Side-chain swaps in a minibinder against an Actinomycetota N-acetyltransferase

Target, the N-acetyltransferase or one domain of it: MAELQYPMPPLADTVVLLRPWRTEDVPGKLMAFGDPLVQQFAWSRTTAYTEADARDYFVEQETARRAGHALTVAVADPRDEATILGGASLYDVDRETERAGIGYWLAPEARGRGAATHTVRLLAGWAFSALGMKRITLTCGPDNDASQRVAGRCGFVREGVLRSDVVFKGGRRDSVVFSLLPGELR

Starting binder, 65 residues: MRSEELSEEELREILRLVRESRNSREIKAPSGRYTAIVSDEDIVYIFARPSFGEAAVYRERLDRR

The site spans a target helix bearing D56, E60, T63 and A67, the adjoining H69, and a loop bearing D92 and D94. The binder lays strand residues T35, I37, Y45 and F47 against the helix and histidine, while its loop from R49 to A56 reaches target Y57, D92 and V166. All structures and binding outcomes here come from prediction, and none from measurement. Each mutant is made from the template, the best design so far, and compared with it. Residues are the binder's unless marked as the target's.

1. Predicted affinity following F52Y is maintained. F52 has no steady partner, whereas the tyrosine rests against target C140, V166 and F168 and hydrogen-bonds to target S175 and the G141 backbone. These added contacts bring no evident benefit, and the template keeps F52.

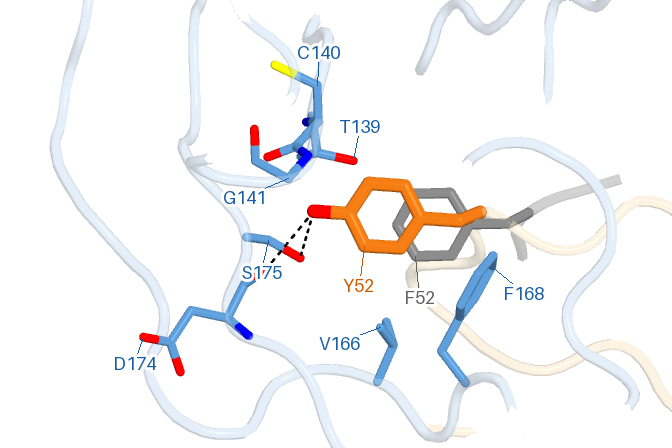
F52Y, with the old side chain gray, the new one orange, and target residues including C140, V166, F168 and S175 blue. Here and below, any dashes link polar atoms that lie close in one sampled model; the text follows the consensus of the predictions, so the two can differ.

2. S39L with F52D is predicted to be detrimental to binding. Strand residue S39 only grazes target T63, loop residue F52 has no settled contact, and the mutant cannot be placed reliably on the target. Either the added bulk or the new charge could be responsible, and neither swap is kept.

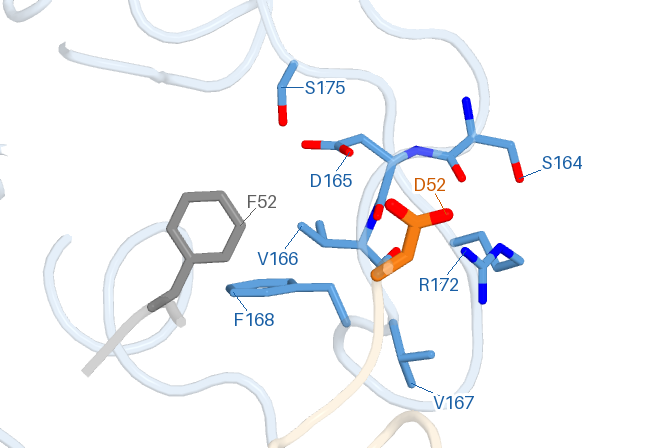
F52D overlaid on the template's pose, near target D165, V166, F168 and R172.

3. After S39L alone, the binder is predicted to bind more loosely. Again no dependable pose emerges, so leucine is enough to cause a loss, and the effect of F52D remains unknown. The space beside target T63 may be too tight for a larger side chain. S39 stays.

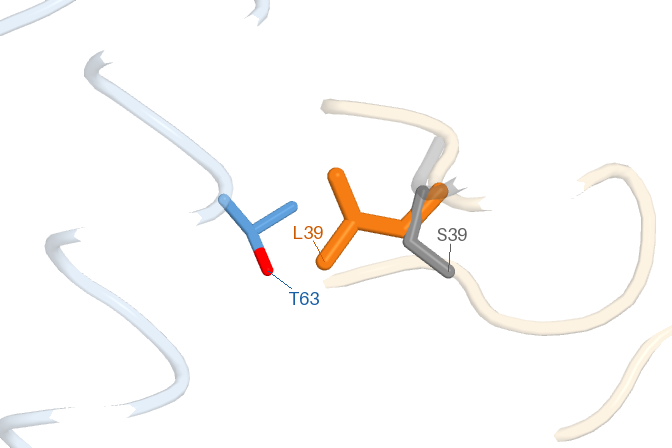
S39L overlaid on the template's pose, beside target T63.

4. With I37Y, predicted binding goes down. The isoleucine sits against target T63, A67 and H69, where the helix runs into a loop, but the tyrosine mutant has no well-defined placement. An aromatic ring probably overfills this patch, and the swap is dropped.

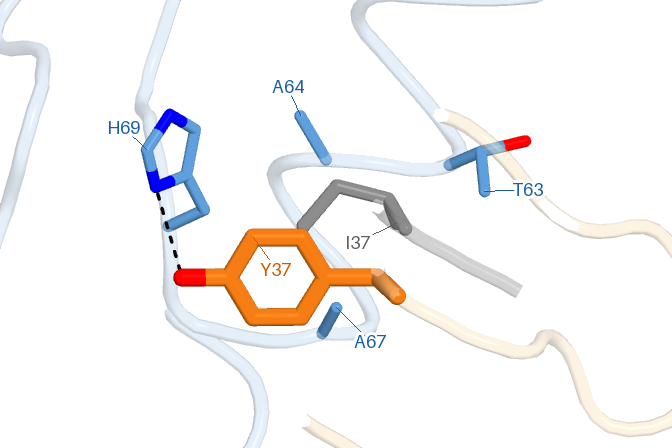
I37Y with target T63, A64, A67 and H69.

5. E54S with A56W is expected to make binding weaker. In the template's loop, E54 leans on target Y57, and backbone hydrogen bonds join E54 to target Q61 and A56 to target E60. The mutant's pose is uncertain. Tryptophan might obstruct this close backbone approach, though the swaps are not separated here. Both are discarded.

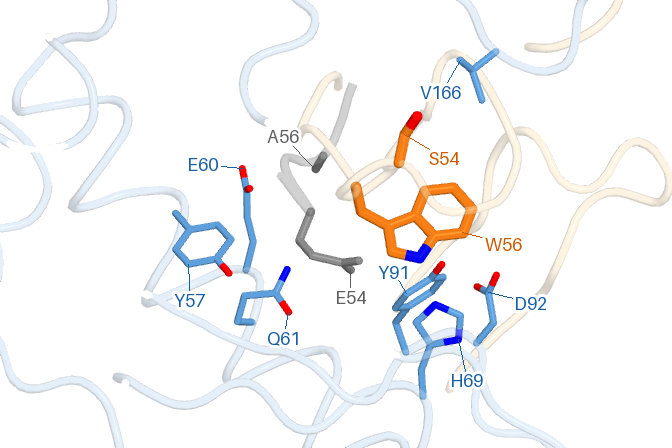
E54S and A56W overlaid on the template's pose, near target Y57, E60 and Q61.

6. With E26K and G53E together, modelled binding improves. On the first strand, E26 hydrogen-bonds to target H69; the lysine instead lies against that ring and reaches the backbone of target V93 with a hydrogen bond. A positive charge may also suit the acidic target loop there. E53, like the glycine, only brushes target A42 and Y57, while F52 gains contact with target W105. Neither swap can be credited alone, and both enter the template.

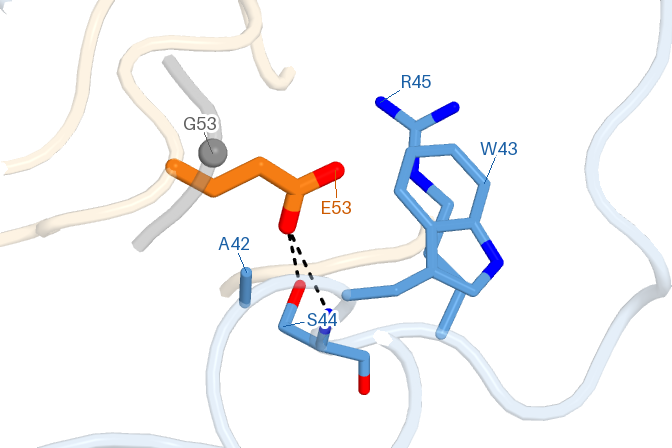
G53E with target A42, W43, S44 and R45.

7. Computed affinity following S3K and R59N decreases sharply. S3, near the start of the chain, has no steady contact, but R59, on the fourth strand, forms a salt bridge with target D56. The mutant cannot be positioned with any certainty. A short, neutral asparagine cannot maintain that bridge, which makes R59N the likelier cause, although neither swap is tested alone. Neither is kept.

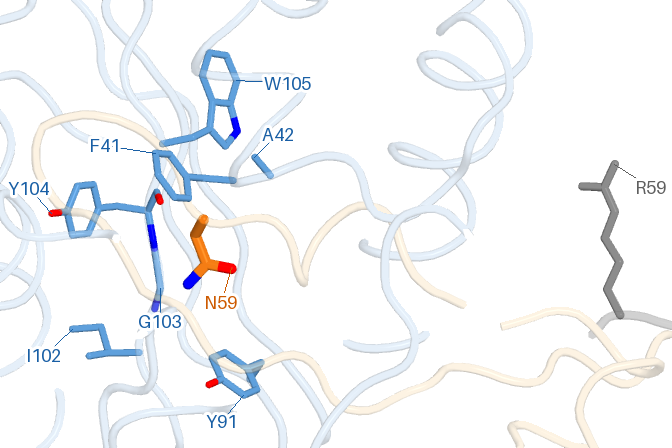
R59N overlaid on the template's pose, with target A42, Y91, Y104 and W105.

8. P50G is predicted to be beneficial for binding. The loop proline rests on target D165 and V166, whereas the glycine makes a backbone hydrogen bond to target D92. F52 leaves target W105 for Y91 and gains a backbone hydrogen bond to target Y57, and K26 hydrogen-bonds to target H69. R49 gives up its packing and salt bridge with target D92. Glycine has the amide hydrogen and flexibility that proline lacks, which plausibly lets the loop settle more favorably. G50 is carried forward.

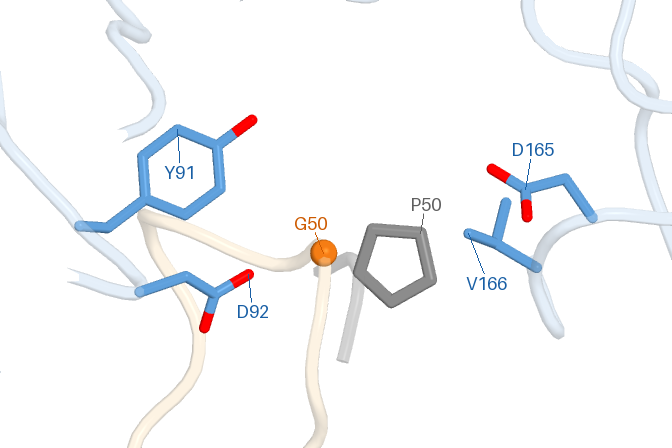
P50G with target Y91, D92, D165 and V166.

9. After K28Q, the binder is expected to bind as before. K28, on the first strand, pairs with target D94, and the glutamine finds no lasting partner. This salt bridge seems dispensable, perhaps because water competes for both charges. The template retains K28.

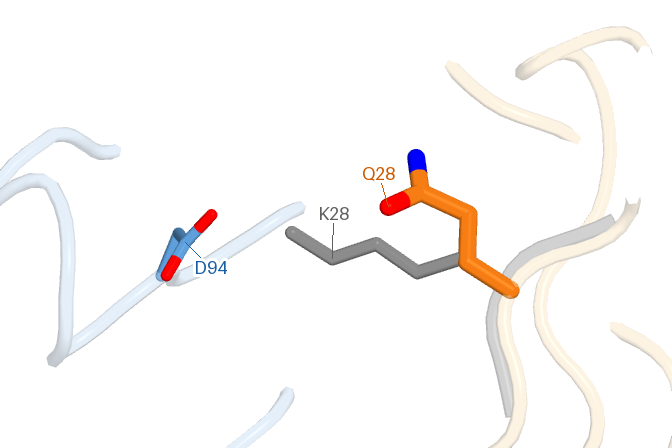
K28Q with target D94.

10. With E54S and A55G, predicted binding goes up. E54 by now touches and hydrogen-bonds to target S44. The serine bonds to both the side chain and backbone of that residue, lies against target W43, and makes a backbone hydrogen bond to target R45. G55, like the alanine, only skims target R45, Y57 and E60. Elsewhere, A56 gains a backbone bond to target R45, I37 meets target A64, and K26 loses its bond to target H69. A slimmer, more flexible loop may fit closer. Neither swap is tested alone, and both join the template.

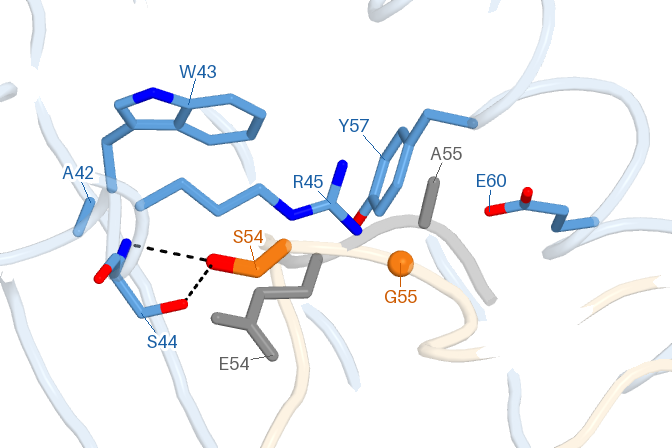
E54S and A55G with target W43, S44, R45, Y57 and E60.

11. E13A with A48P is expected to make binding neither stronger nor weaker. Helix position 13 has no steady contact with either side chain, and strand position 48 remains at the fringe of target D92. F52 regains target W105 while I37 loses target A64. The template is unchanged.

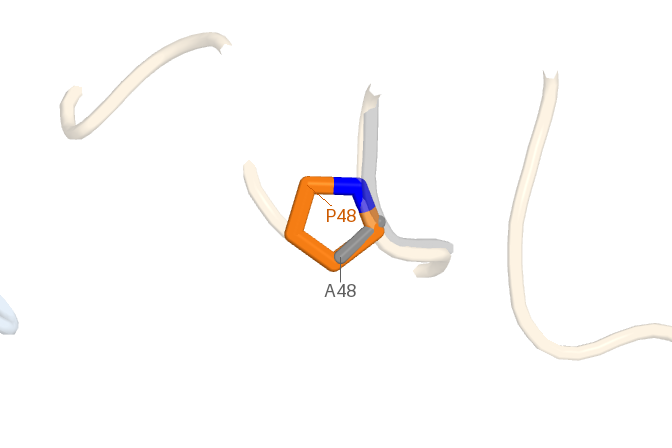
A48P, with no target residue near enough to draw.

12. As for Y34F, modelled binding is unaffected. Neither ring engages the target from this second-strand position, so the hydroxyl appears unimportant. K26 recovers its hydrogen bond to target H69 without evident benefit, and Y34 stays.

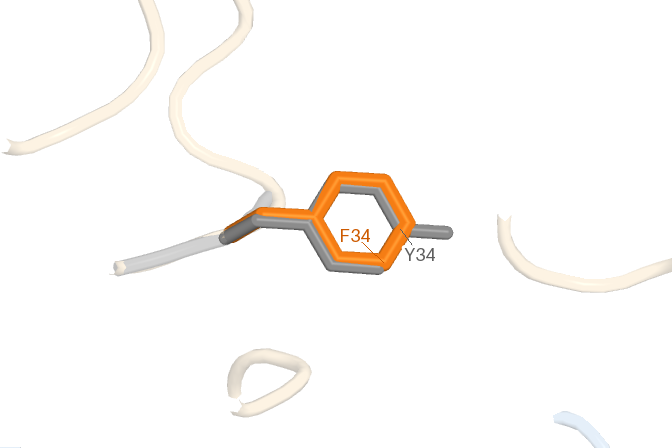
Y34F, with no target residue near enough to draw.

13. Predicted affinity following S54L is maintained. Leucine lies against target W43 and R45 but forfeits the serine's hydrogen bonds, and A56 loses its backbone bond to target R45. Nonpolar contact may compensate, so the serine's bonds do not appear essential. The template keeps S54.

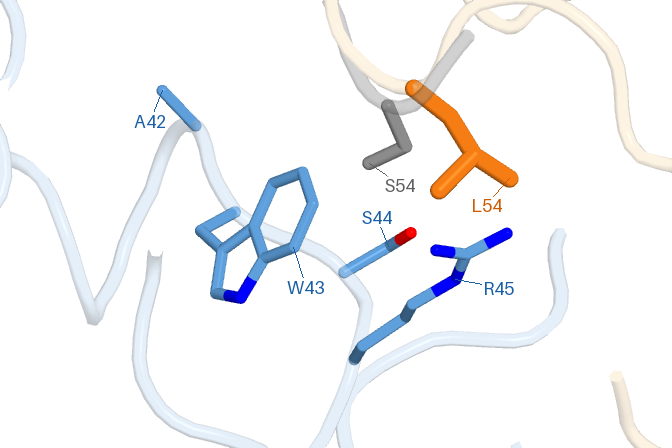
S54L with target A42, W43, S44 and R45.

14. I37V is predicted to be beneficial for binding. Valine touches the same target residues as isoleucine: T63, A64, A67 and H69. The gains lie elsewhere, as R25 settles against target A67, K26 hydrogen-bonds to the target G68 backbone, and S54 to the target A42 backbone. Removing one carbon may let the binder seat more closely, which would also fit the loss with tyrosine. V37 enters the template.

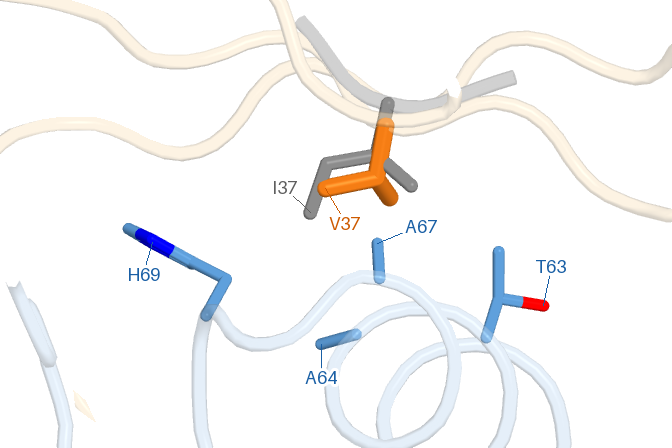
I37V with target T63, A64, A67 and H69.

15. After R25H and F47N, the binder is predicted to bind far more loosely. Loop residue R25 rests on target A67, and F47 covers target E60, A64 and H69 from the third strand. No trustworthy pose remains. A small polar amide is probably a poor substitute for the ring, though R25H may contribute. Both swaps are dropped.

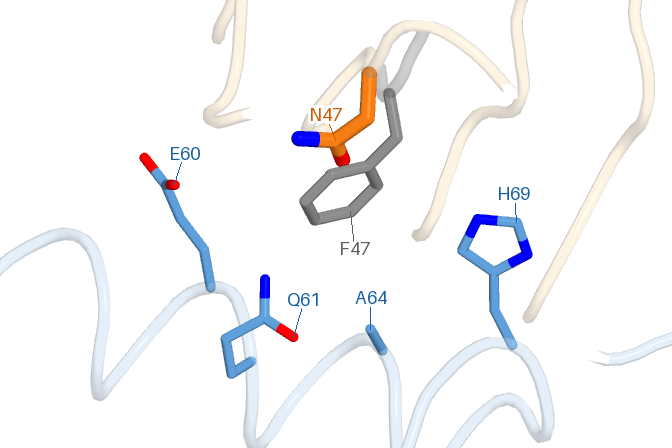
F47N overlaid on the template's pose, near target E60, Q61, A64 and H69.

16. With S39T, computed binding goes down. Threonine presses on target T63, which serine only grazes, but R25 loses target A67, V37 loses target A64, and a salt bridge that E5 now makes with target R172 breaks. The extra methyl may prop the surfaces apart, consistent with S39L. S39 stays.

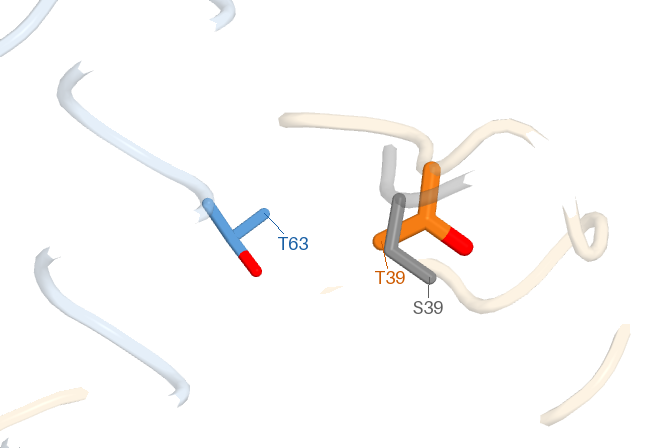
S39T with target T63.

17. Y58F is expected to make binding neither stronger nor weaker. This fourth-strand position has no steady contact with either ring. E5 loses its contacts with target V167 and R172 at no apparent cost, suggesting that they matter little. The template keeps Y58.

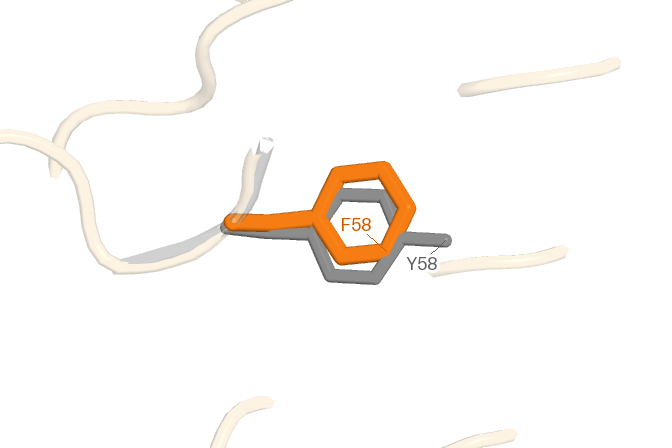
Y58F, with no target residue near enough to draw.

The best design is mutant 14, which carries E26K, I37V, P50G, G53E, E54S and A55G. It has a confidently modelled interface and is predicted to bind far better than the starting binder.

Final sequence: MRSEELSEEELREILRLVRESRNSRKIKAPSGRYTAVVSDEDIVYIFARGSFESGAVYRERLDRR

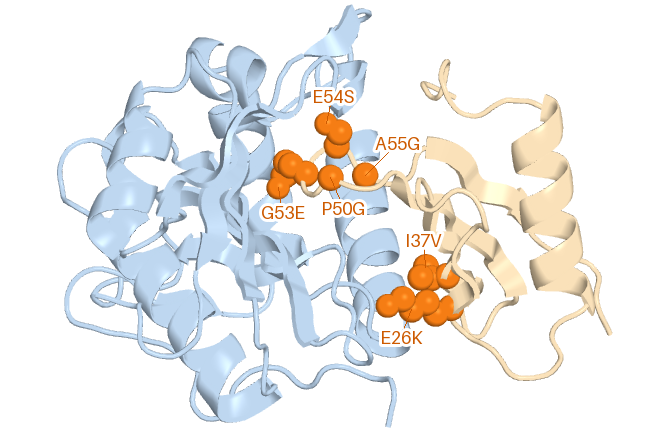
The final complex, with the target pale blue, the binder pale orange, and side chains that differ from the start as orange spheres.

The predictions favor a close-fitting strand face against target E60, T63, A64, A67 and H69. The binder's T35, V37, Y45 and F47 supply it, with R25 and K26 at its edge. Position 37 does best with a compact nonpolar side chain and position 39 with the small serine. The ring at 47 and the positive charge at 59, opposite target D56, are worth preserving, although the evidence for each comes from a double swap.

The predictions also favor a pliable loop, with glycine at 50 and, as a pair, S54 and G55; leucine serves about as well at 54. In the final model, F52 lies against target S89, Y91, G103 and Y104. E53, whose contacts are at first marginal, forms a salt bridge with target K29 and hydrogen-bonds to target Y57 and W105. The changes to avoid are added bulk at 37, 39 and possibly 56. Extra contacts alone are a poor guide, since those of Y52 bring no predicted gain and that of T39 comes with a loss.